# A helical minibinder against the DUF7674 protein of Zooshikella ganghwensis

A tryptophan, next to a phenylalanine at the end of a helix, is the most distinctive residue of this site on the DUF7674 domain-containing protein from Zooshikella ganghwensis. A 77-residue minibinder was modelled against the site, meeting it with helices 1 and 3. Every structure described here, and every gain, loss or tie, was computed rather than measured.

Target sequence: MSQSEFVYKLLSVCGGISSRWAGHLEFWEGEEAGHYNDMAVIVSYVVDSRVNNATDEFEVIFAIVEDAVNSSIRDTSELAIIGFLEGILLVGSHKGLTSKDFNDWLGVASNKSILELEQYFEGNT

Starting binder: SKEERRKRRMRHYGENFGKFLKKYLKKKNPDLSDEEVEEIVAEKMDLLIIDADDETFVAIQELIGEEAEEFFEEEEQ

This is the structural model for those sequences.
């Protein structure tokens, strides 16, 4: 699965993202934003959805993320870990969330990646 | 390590977030000169990449999400 395929799969299951995505494309005026800018929009949507307890889509969203984390294409697994998982943790923390607020949907590889990221954050001393 | 984290951020975020912030500042602050915009972007990218500053990372990522929403609403006027 390529980075572009990963982003498109997520968009296809984020049923409430259409207006944000249209605004994102309009801001860029036909120019390519880049996959990490694309993912930032998806991260914003997912974090806001969790804050509003609108989690009906999360089973499918996080299954797609799990497949990307397990991808043999390194750029795709890095986008999933650094772009998505790190993104929701850091952005979520500024909105009162922790990793526990996503635990019900994390696959095995995603959960392992989050635990490694959290050790990284705590290792700041 | 902090150095490894900085390298990963440089590779993945620097170009994308820098490009976004330049476009954002020009749009929201049309009176800023190109030189002033470049100085602000350079300062923020140093915080993001060299200092591995999580607050800067979150601020830019939140702006991207908020602009997607607000930009759509602005276009309707």
């Amino acid at each position: 699965m390529s980075q572009s395929e990963f982003v498109y799969k997520l968009l296809s299951v984020c049923g409430g993202i259409s207006s944000r995505w249209a605004g994102h494309l309009e801001f860029w005026e036909g120019e390519e934003a880049g996959h990490y800018n694309d993912m930032a929009v998806i991260v914003s949507y997912v974090v806001d959805s969790r804050v509003n307890n609108a989690t009906d889509e999360f089973e499918v969203i996080f299954a797609i993320v799990e497949d990307a984390v397990n991808s043999s294409i390194r750029d795709t697994s890095e986008l999933a870990i650094i772009g998505f998982l790190e993104g929701i943790l850091l952005v979520g923390s500024h909105k009162g969330l922790t990793s526990k607020d996503f635990n019900d949907w994390l696959g095995v590889a995603s959960n392992k990646s989050i635990l490694e990221l959290e050790q990284y954050f705590e290792g700041n001393t | 390590s902090k150095e490894e984290r900085r390298k990963r951020r440089m590779r993945h975020y620097g170009e994308n977030f820098g490009k976004f912030l330049k476009k954002y500042l020009k749009k929201k602050n049309p009176d800023l000169s190109d030189e002033e915009v470049e100085e602000i972007v350079a300062e923020k990218m140093d915080l993001l990449i060299i200092d591995a500053d999580d607050e800067t990372f979150v601020a830019i990522q939140e702006l991207i999400g908020e602009e997607a929403e607000e930009f759509f609403e602005e276009e309707e006027q």

Each variant was made from the best design up to that point, called the parent sequence, and compared with it. All changes were in the binder.

## The target's Arg20 and its aromatic pair

The first variant combined Glu69 to Asp with Glu75 to Ser and was predicted to be level with the parent sequence, which was kept. In helix 3, Asp69 preserved the salt bridge to the target's Arg20 and still lay near the like charge of its Asp48, so the shorter acid apparently served as well. Position 75 made no lasting contact in either form.

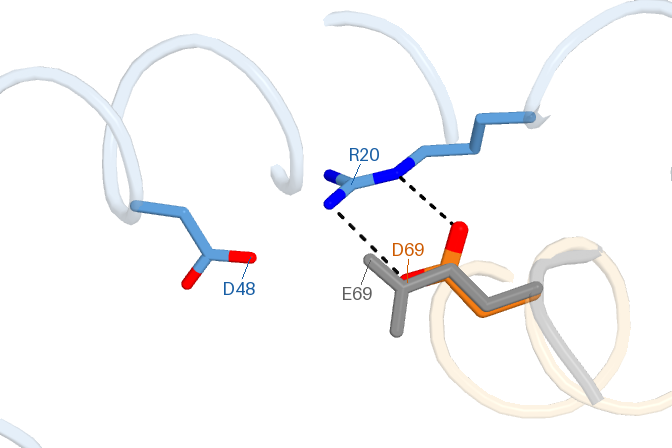
Glu69 to Asp beside the target's Arg20 and Asp48, with the old side chain gray, the new one orange and target residues blue. Each close-up shows one of several predicted models, with close polar atoms joined by dashes; only those that persist from model to model count as bonds in the text.

Next came Lys23 to Asp with Phe57 to Leu, and predicted binding was greatly diminished. Lys23, in helix 1, had rested against the target's Phe27 and Trp28 and formed a salt bridge with its Glu29, while Phe57, in helix 3, had touched its Leu90. The variant could not be placed reliably on the target. An acid facing Glu29 may have been repelled, but neither change was tested alone.

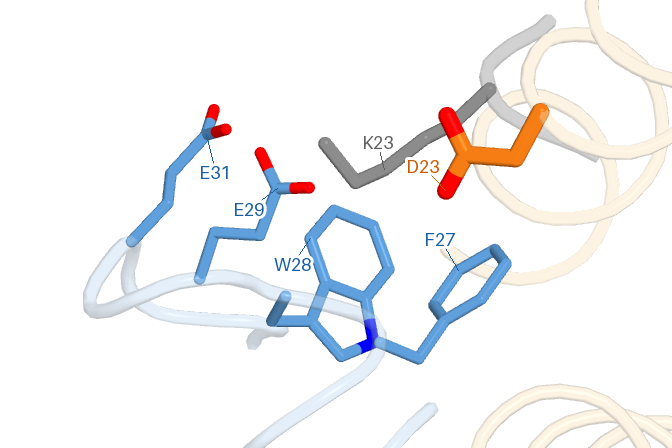
Lys23 to Asp, laid onto the earlier pose, near the target's Phe27, Trp28, Glu29 and Glu31.

Predicted affinity after Asn16 to Leu with Phe20 to Val was much reduced, and again the binding position was uncertain. In helix 1, Asn16 had hydrogen-bonded to the backbone of the target's Tyr36 and Asn37, and Phe20 had lain against its Phe27 and Trp28. Leucine's side chain cannot make such bonds and valine offers less surface than a ring, so either loss could have mattered.

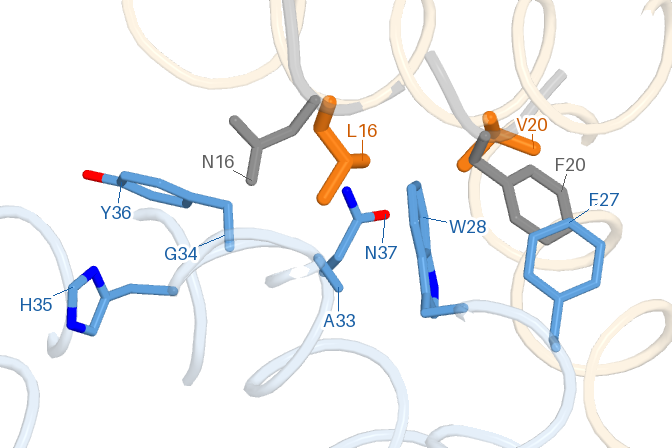
Asn16 to Leu and Phe20 to Val near the target's Phe27, Trp28 and the stretch from Ala33 to Asn37.

## Along helix 1 of the binder

The Tyr13 to Val form performed better than the parent sequence in the prediction and replaced it. Tyrosine had touched the target's Tyr36 and Ile82 and hydrogen-bonded to the Ile82 backbone, whereas valine touched only Tyr36. Elsewhere some contacts lapsed, but the binder's Arg6 gained a salt bridge to the target's Glu86 and a hydrogen bond to its Tyr120. The smaller side chain may have let the helix settle more favorably.

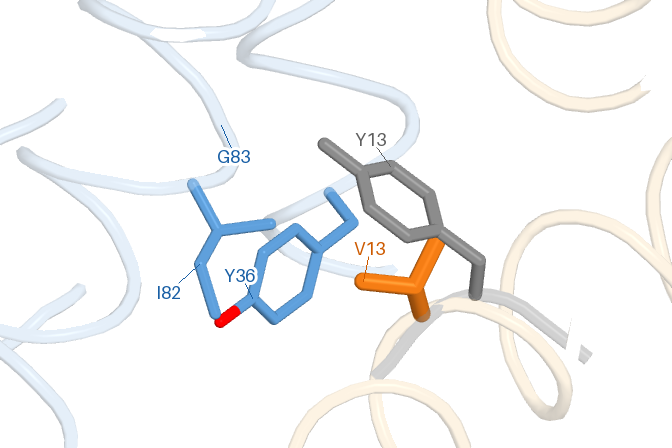
Tyr13 to Val near the target's Tyr36, Ile82 and Gly83.

Arg6 to Pro with Glu67 to Arg was placed far below the parent sequence by the calculation. Proline still touched the target's Tyr120 but gave up the hydrogen bond to it and the salt bridge to Glu86. In helix 3, Arg67 lost the contact that glutamate had made with the target's Phe27. Proline also tends to disrupt helices, though the loss cannot be assigned to one change.

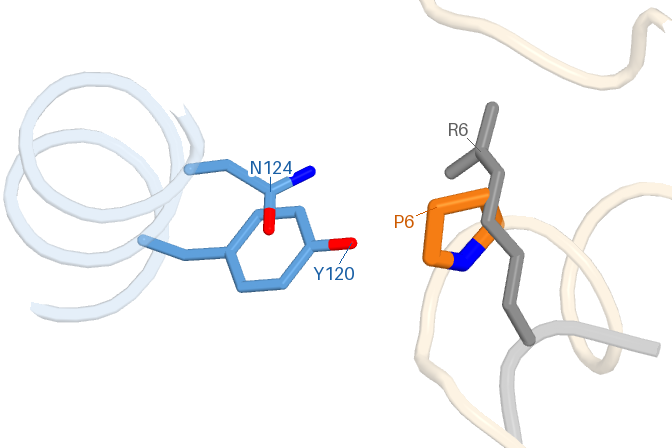
Arg6 to Pro near the target's Tyr120 and Asn124, with the old binder laid onto the new pose.

Tyr24 to Ile sharply diminished predicted binding. Tyrosine had only grazed the target's Phe27, and isoleucine made fuller contact with it, so the local contacts did not explain the result. Farther away, the binder's Arg6 lost the target's Glu86 and its Phe17 lost the target's Tyr36, which suggests a less favorable seating of the helix.

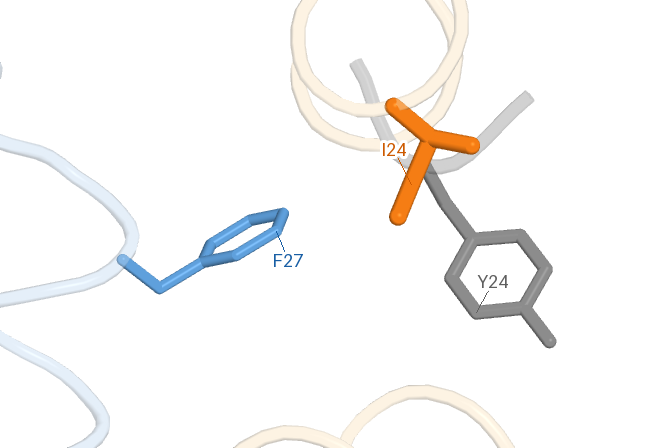
Tyr24 to Ile beside the target's Phe27.

## Around the target's Ile82 and His24

Expected affinity after Phe57 to Tyr was essentially unchanged, and the parent sequence stayed. Both rings lay against the target's Glu86 and Leu90. Tyrosine exchanged nonpolar contact with the target's Ile82 for a hydrogen bond to that residue's backbone, apparently an even trade.

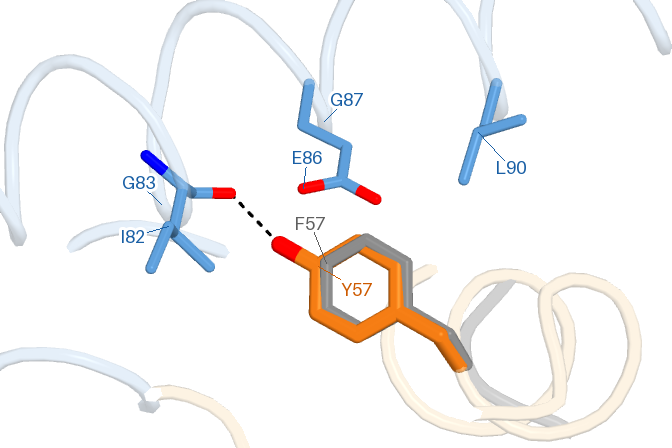
Phe57 to Tyr among the target's Ile82, Glu86 and Leu90.

The Val13 to Asp form was predicted to perform worse than the parent sequence. Valine had sat against the target's Tyr36, but aspartate only brushed Tyr36 and Ile82, and the binder's Arg6 lost its bonds to the target's Glu86 and Tyr120. Since valine had also surpassed tyrosine, this position seemed to want a side chain both small and nonpolar.

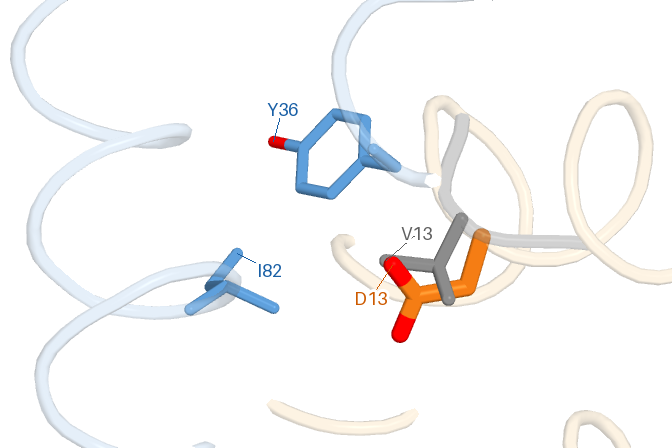
Val13 to Asp near the target's Tyr36 and Ile82.

The calculation put Ala68 to Leu far below the parent sequence. In helix 3, alanine had fitted against the target's His24 and Val41. Leucine kept His24 but touched Phe27 in place of Val41, and the binder's Val13 lost the target's Tyr36. The space probably suited a methyl group, with a larger side chain disturbing the fit.

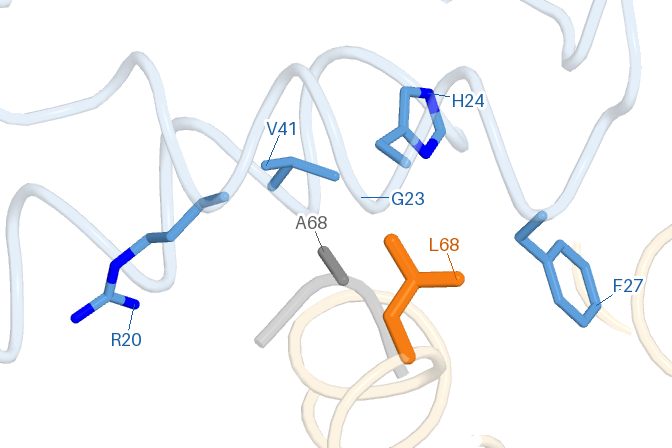
Ala68 to Leu among the target's Arg20, His24, Phe27 and Val41.

## From the target's Trp28 to its Leu90

With Phe20 to Tyr, modelled binding was greatly diminished. The ring still met the target's Phe27 and Trp28, so its own contacts gave no clear explanation, although the binder's nearby Phe17 lost the target's Tyr36. The added hydroxyl gained no hydrogen bond to the target and may have been costly to bury.

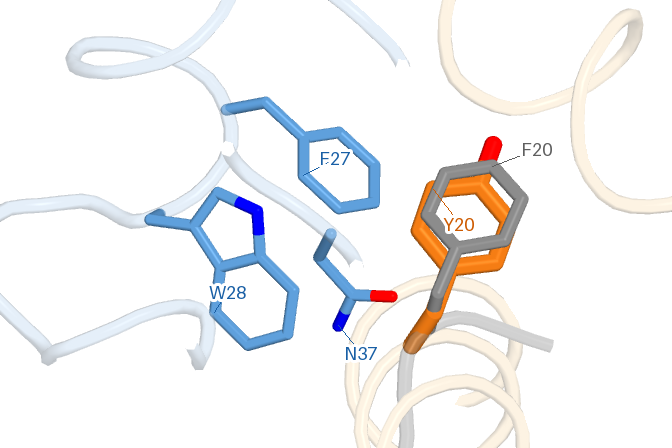
Phe20 to Tyr beside the target's Phe27, Trp28 and Asn37.

Predicted affinity after Asn16 to Asp with Ala52 to Gly was improved, and this variant became the parent sequence. Aspartate kept asparagine's contacts with the target's Gly34 and Tyr36, including hydrogen bonds to the backbone of its His35 and Tyr36. The binder's Lys19 gained a hydrogen bond to the backbone of the target's Ala33. Position 52, in a loop, hardly reached the target's Tyr120 before or after. A carboxylate may accept backbone hydrogen bonds more strongly than an amide, but the glycine could also have contributed.

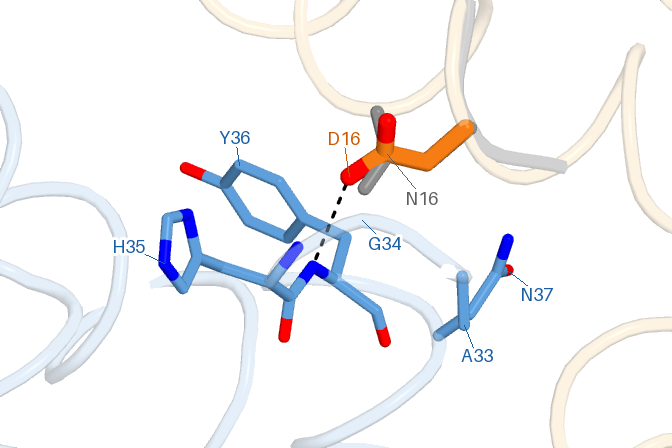
Asn16 to Asp against the target's stretch from Ala33 to Asn37.

Phe57 to Tyr, made in this new background, performed on a par with the parent sequence in the prediction and was not retained. Tyrosine again bonded to the backbone of the target's Ile82, while the binder's Gln61 lost its hydrogen bond to the backbone of the target's Gly83. The hydroxyl seemed to offer no net benefit.

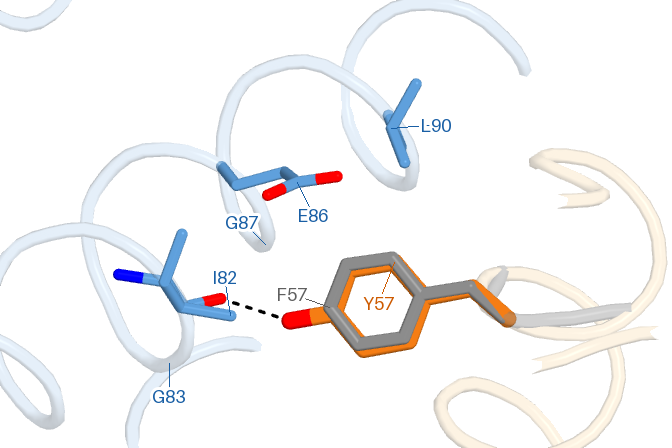
Phe57 to Tyr near the target's Ile82, Gly83, Glu86 and Leu90.

Asp16 to Met with Phe72 to Ile fell below the parent sequence in the calculation. Methionine lay along the target's Gly34 to Tyr36 without the hydrogen bonds to that backbone, and the binder's Lys19 lost its bond to the target's Ala33. In helix 3, Ile72 touched the target's Arg20 and Gly23 as well as the Ser19 that phenylalanine had reached. The missing hydrogen bonds are a plausible cause, consistent with the earlier leucine variant, though position 16 was never changed alone.

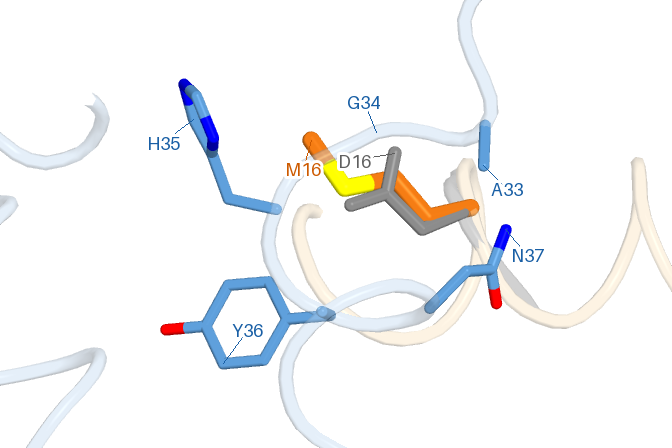
Asp16 to Met against the target's stretch from Ala33 to Asn37.

## The target's Val91 patch and Glu29 loop

Lys23 to Arg with Glu62 to Phe greatly diminished predicted binding. Arginine kept lysine's contacts with the target's Phe27, Trp28 and Glu29, adding a salt bridge to Glu31 and a hydrogen bond to the Phe27 backbone. In helix 3, Glu62 had touched the target's Val91 and hydrogen-bonded to its His94, whereas phenylalanine merely skimmed its Lys95. The contacts pointed toward position 62, but did not clear the arginine.

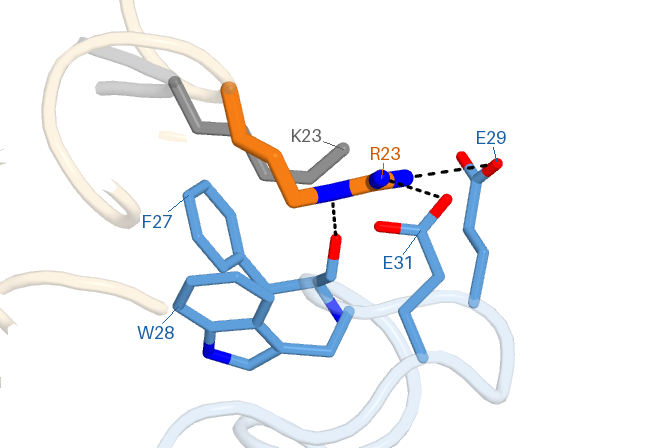
Lys23 to Arg near the target's Phe27, Trp28, Glu29 and Glu31.

Computed affinity after Phe57 to Met with Gln61 to Leu was improved, and both changes were carried forward. Methionine kept the contacts with the target's Glu86 and Leu90 but released its Ile82. Leucine, a turn along helix 3, gave up glutamine's hydrogen bond to the target's Gly83 and added Leu90 to its contacts with Ala40 and Val91. A nonpolar side chain plausibly suited this hydrophobic patch, with flexible methionine accommodating it, although their contributions were not separated.

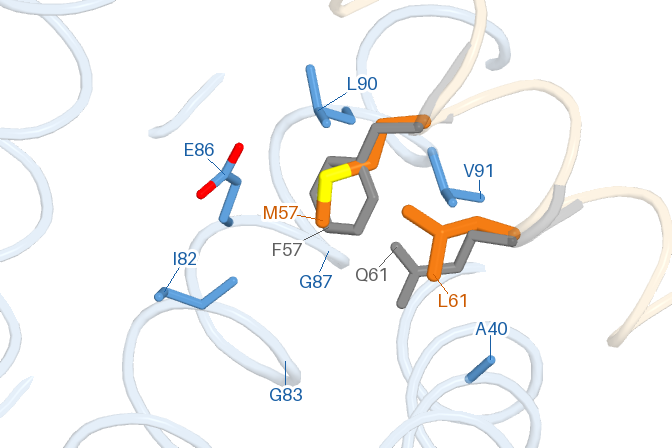
Phe57 to Met and Gln61 to Leu among the target's Ala40, Ile82, Glu86, Leu90 and Val91.

The form carrying Phe17 to Arg and Phe20 to Pro was predicted to perform far worse than the parent sequence. Arg17 had no stable contact where phenylalanine had met the target's Tyr36, and Pro20 touched its Trp28 and Asn37 but no longer Phe27. The binder shifted, and its Arg6 lost the target's Glu86 and Tyr120. Removing both rings while putting proline inside helix 1 probably harmed packing and helix shape together.

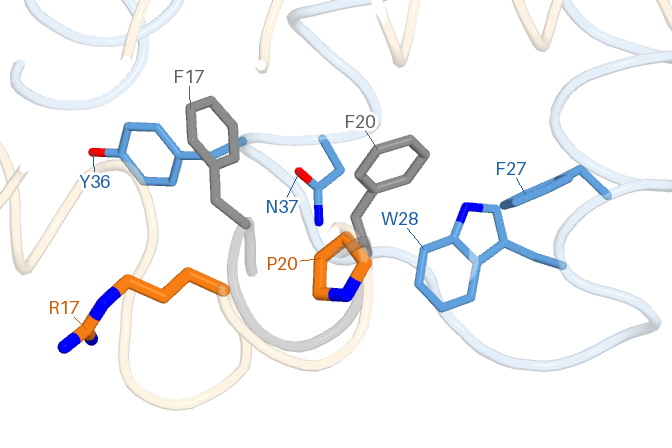
Phe17 to Arg and Phe20 to Pro near the target's Phe27, Trp28, Tyr36 and Asn37.

The calculation placed Lys23 to Ile far below the parent sequence. Isoleucine still touched the target's Phe27 and Trp28 but could not form lysine's salt bridges to its Glu29 and Glu31. The binder's Lys27 picked up Glu29, evidently without compensating. Lysine probably suited the position because its hydrocarbon stem covered the rings while its charged tip reached the acids.

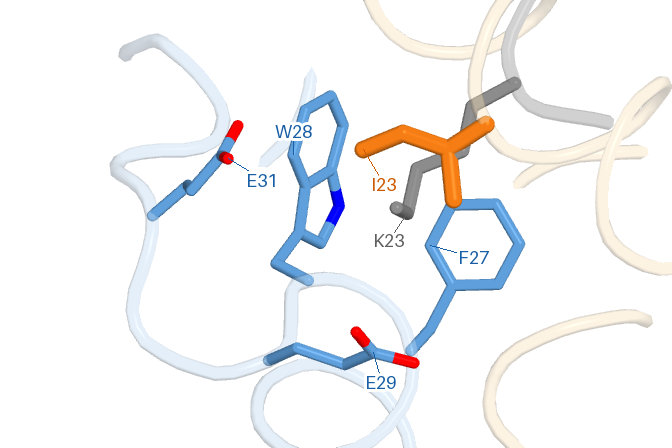
Lys23 to Ile near the target's Phe27, Trp28, Glu29 and Glu31.

## The interface as a whole

The best design carried Tyr13 to Val, Asn16 to Asp, Ala52 to Gly, Phe57 to Met and Gln61 to Leu. It was predicted to bind far better than the starting binder, with a confidently modelled interface.

Final binder: SKEERRKRRMRHVGEDFGKFLKKYLKKKNPDLSDEEVEEIVAEKMDLLIIDGDDETMVAILELIGEEAEEFFEEEEQ

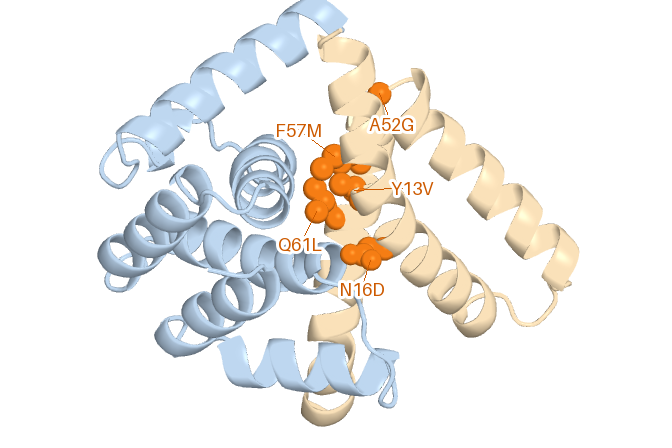
The final complex, with the target pale blue, the binder pale orange and the side chains that differ from the start as orange spheres.

On helix 1, the predictions favored Phe20 and Lys23 against the target's Phe27 and Trp28, with the lysine also reaching the acidic loop. They favored a small nonpolar residue at position 13 beside the target's Tyr36, and a short hydrogen-bond acceptor at position 16 facing the target backbone. Phe17 against the target's Tyr36 and Arg6 against its Glu86 and Tyr120 completed this face, and their contacts often lapsed in poorer variants.

On helix 3, the predictions favored Met57 and Leu61 together over the target's Leu90 and Val91, and tiny Ala68 against its His24 and Val41. Glu62 paired with the target's His94, and either acid served at position 69 opposite its Arg20.

The predictions argued against a charge at position 13, a hydroxyl on Phe20, isoleucine at 23 or 24, and extra bulk at 68. Prolines in helix 1 and nonpolar side chains at 16 were also disfavored, although that evidence came only from paired changes.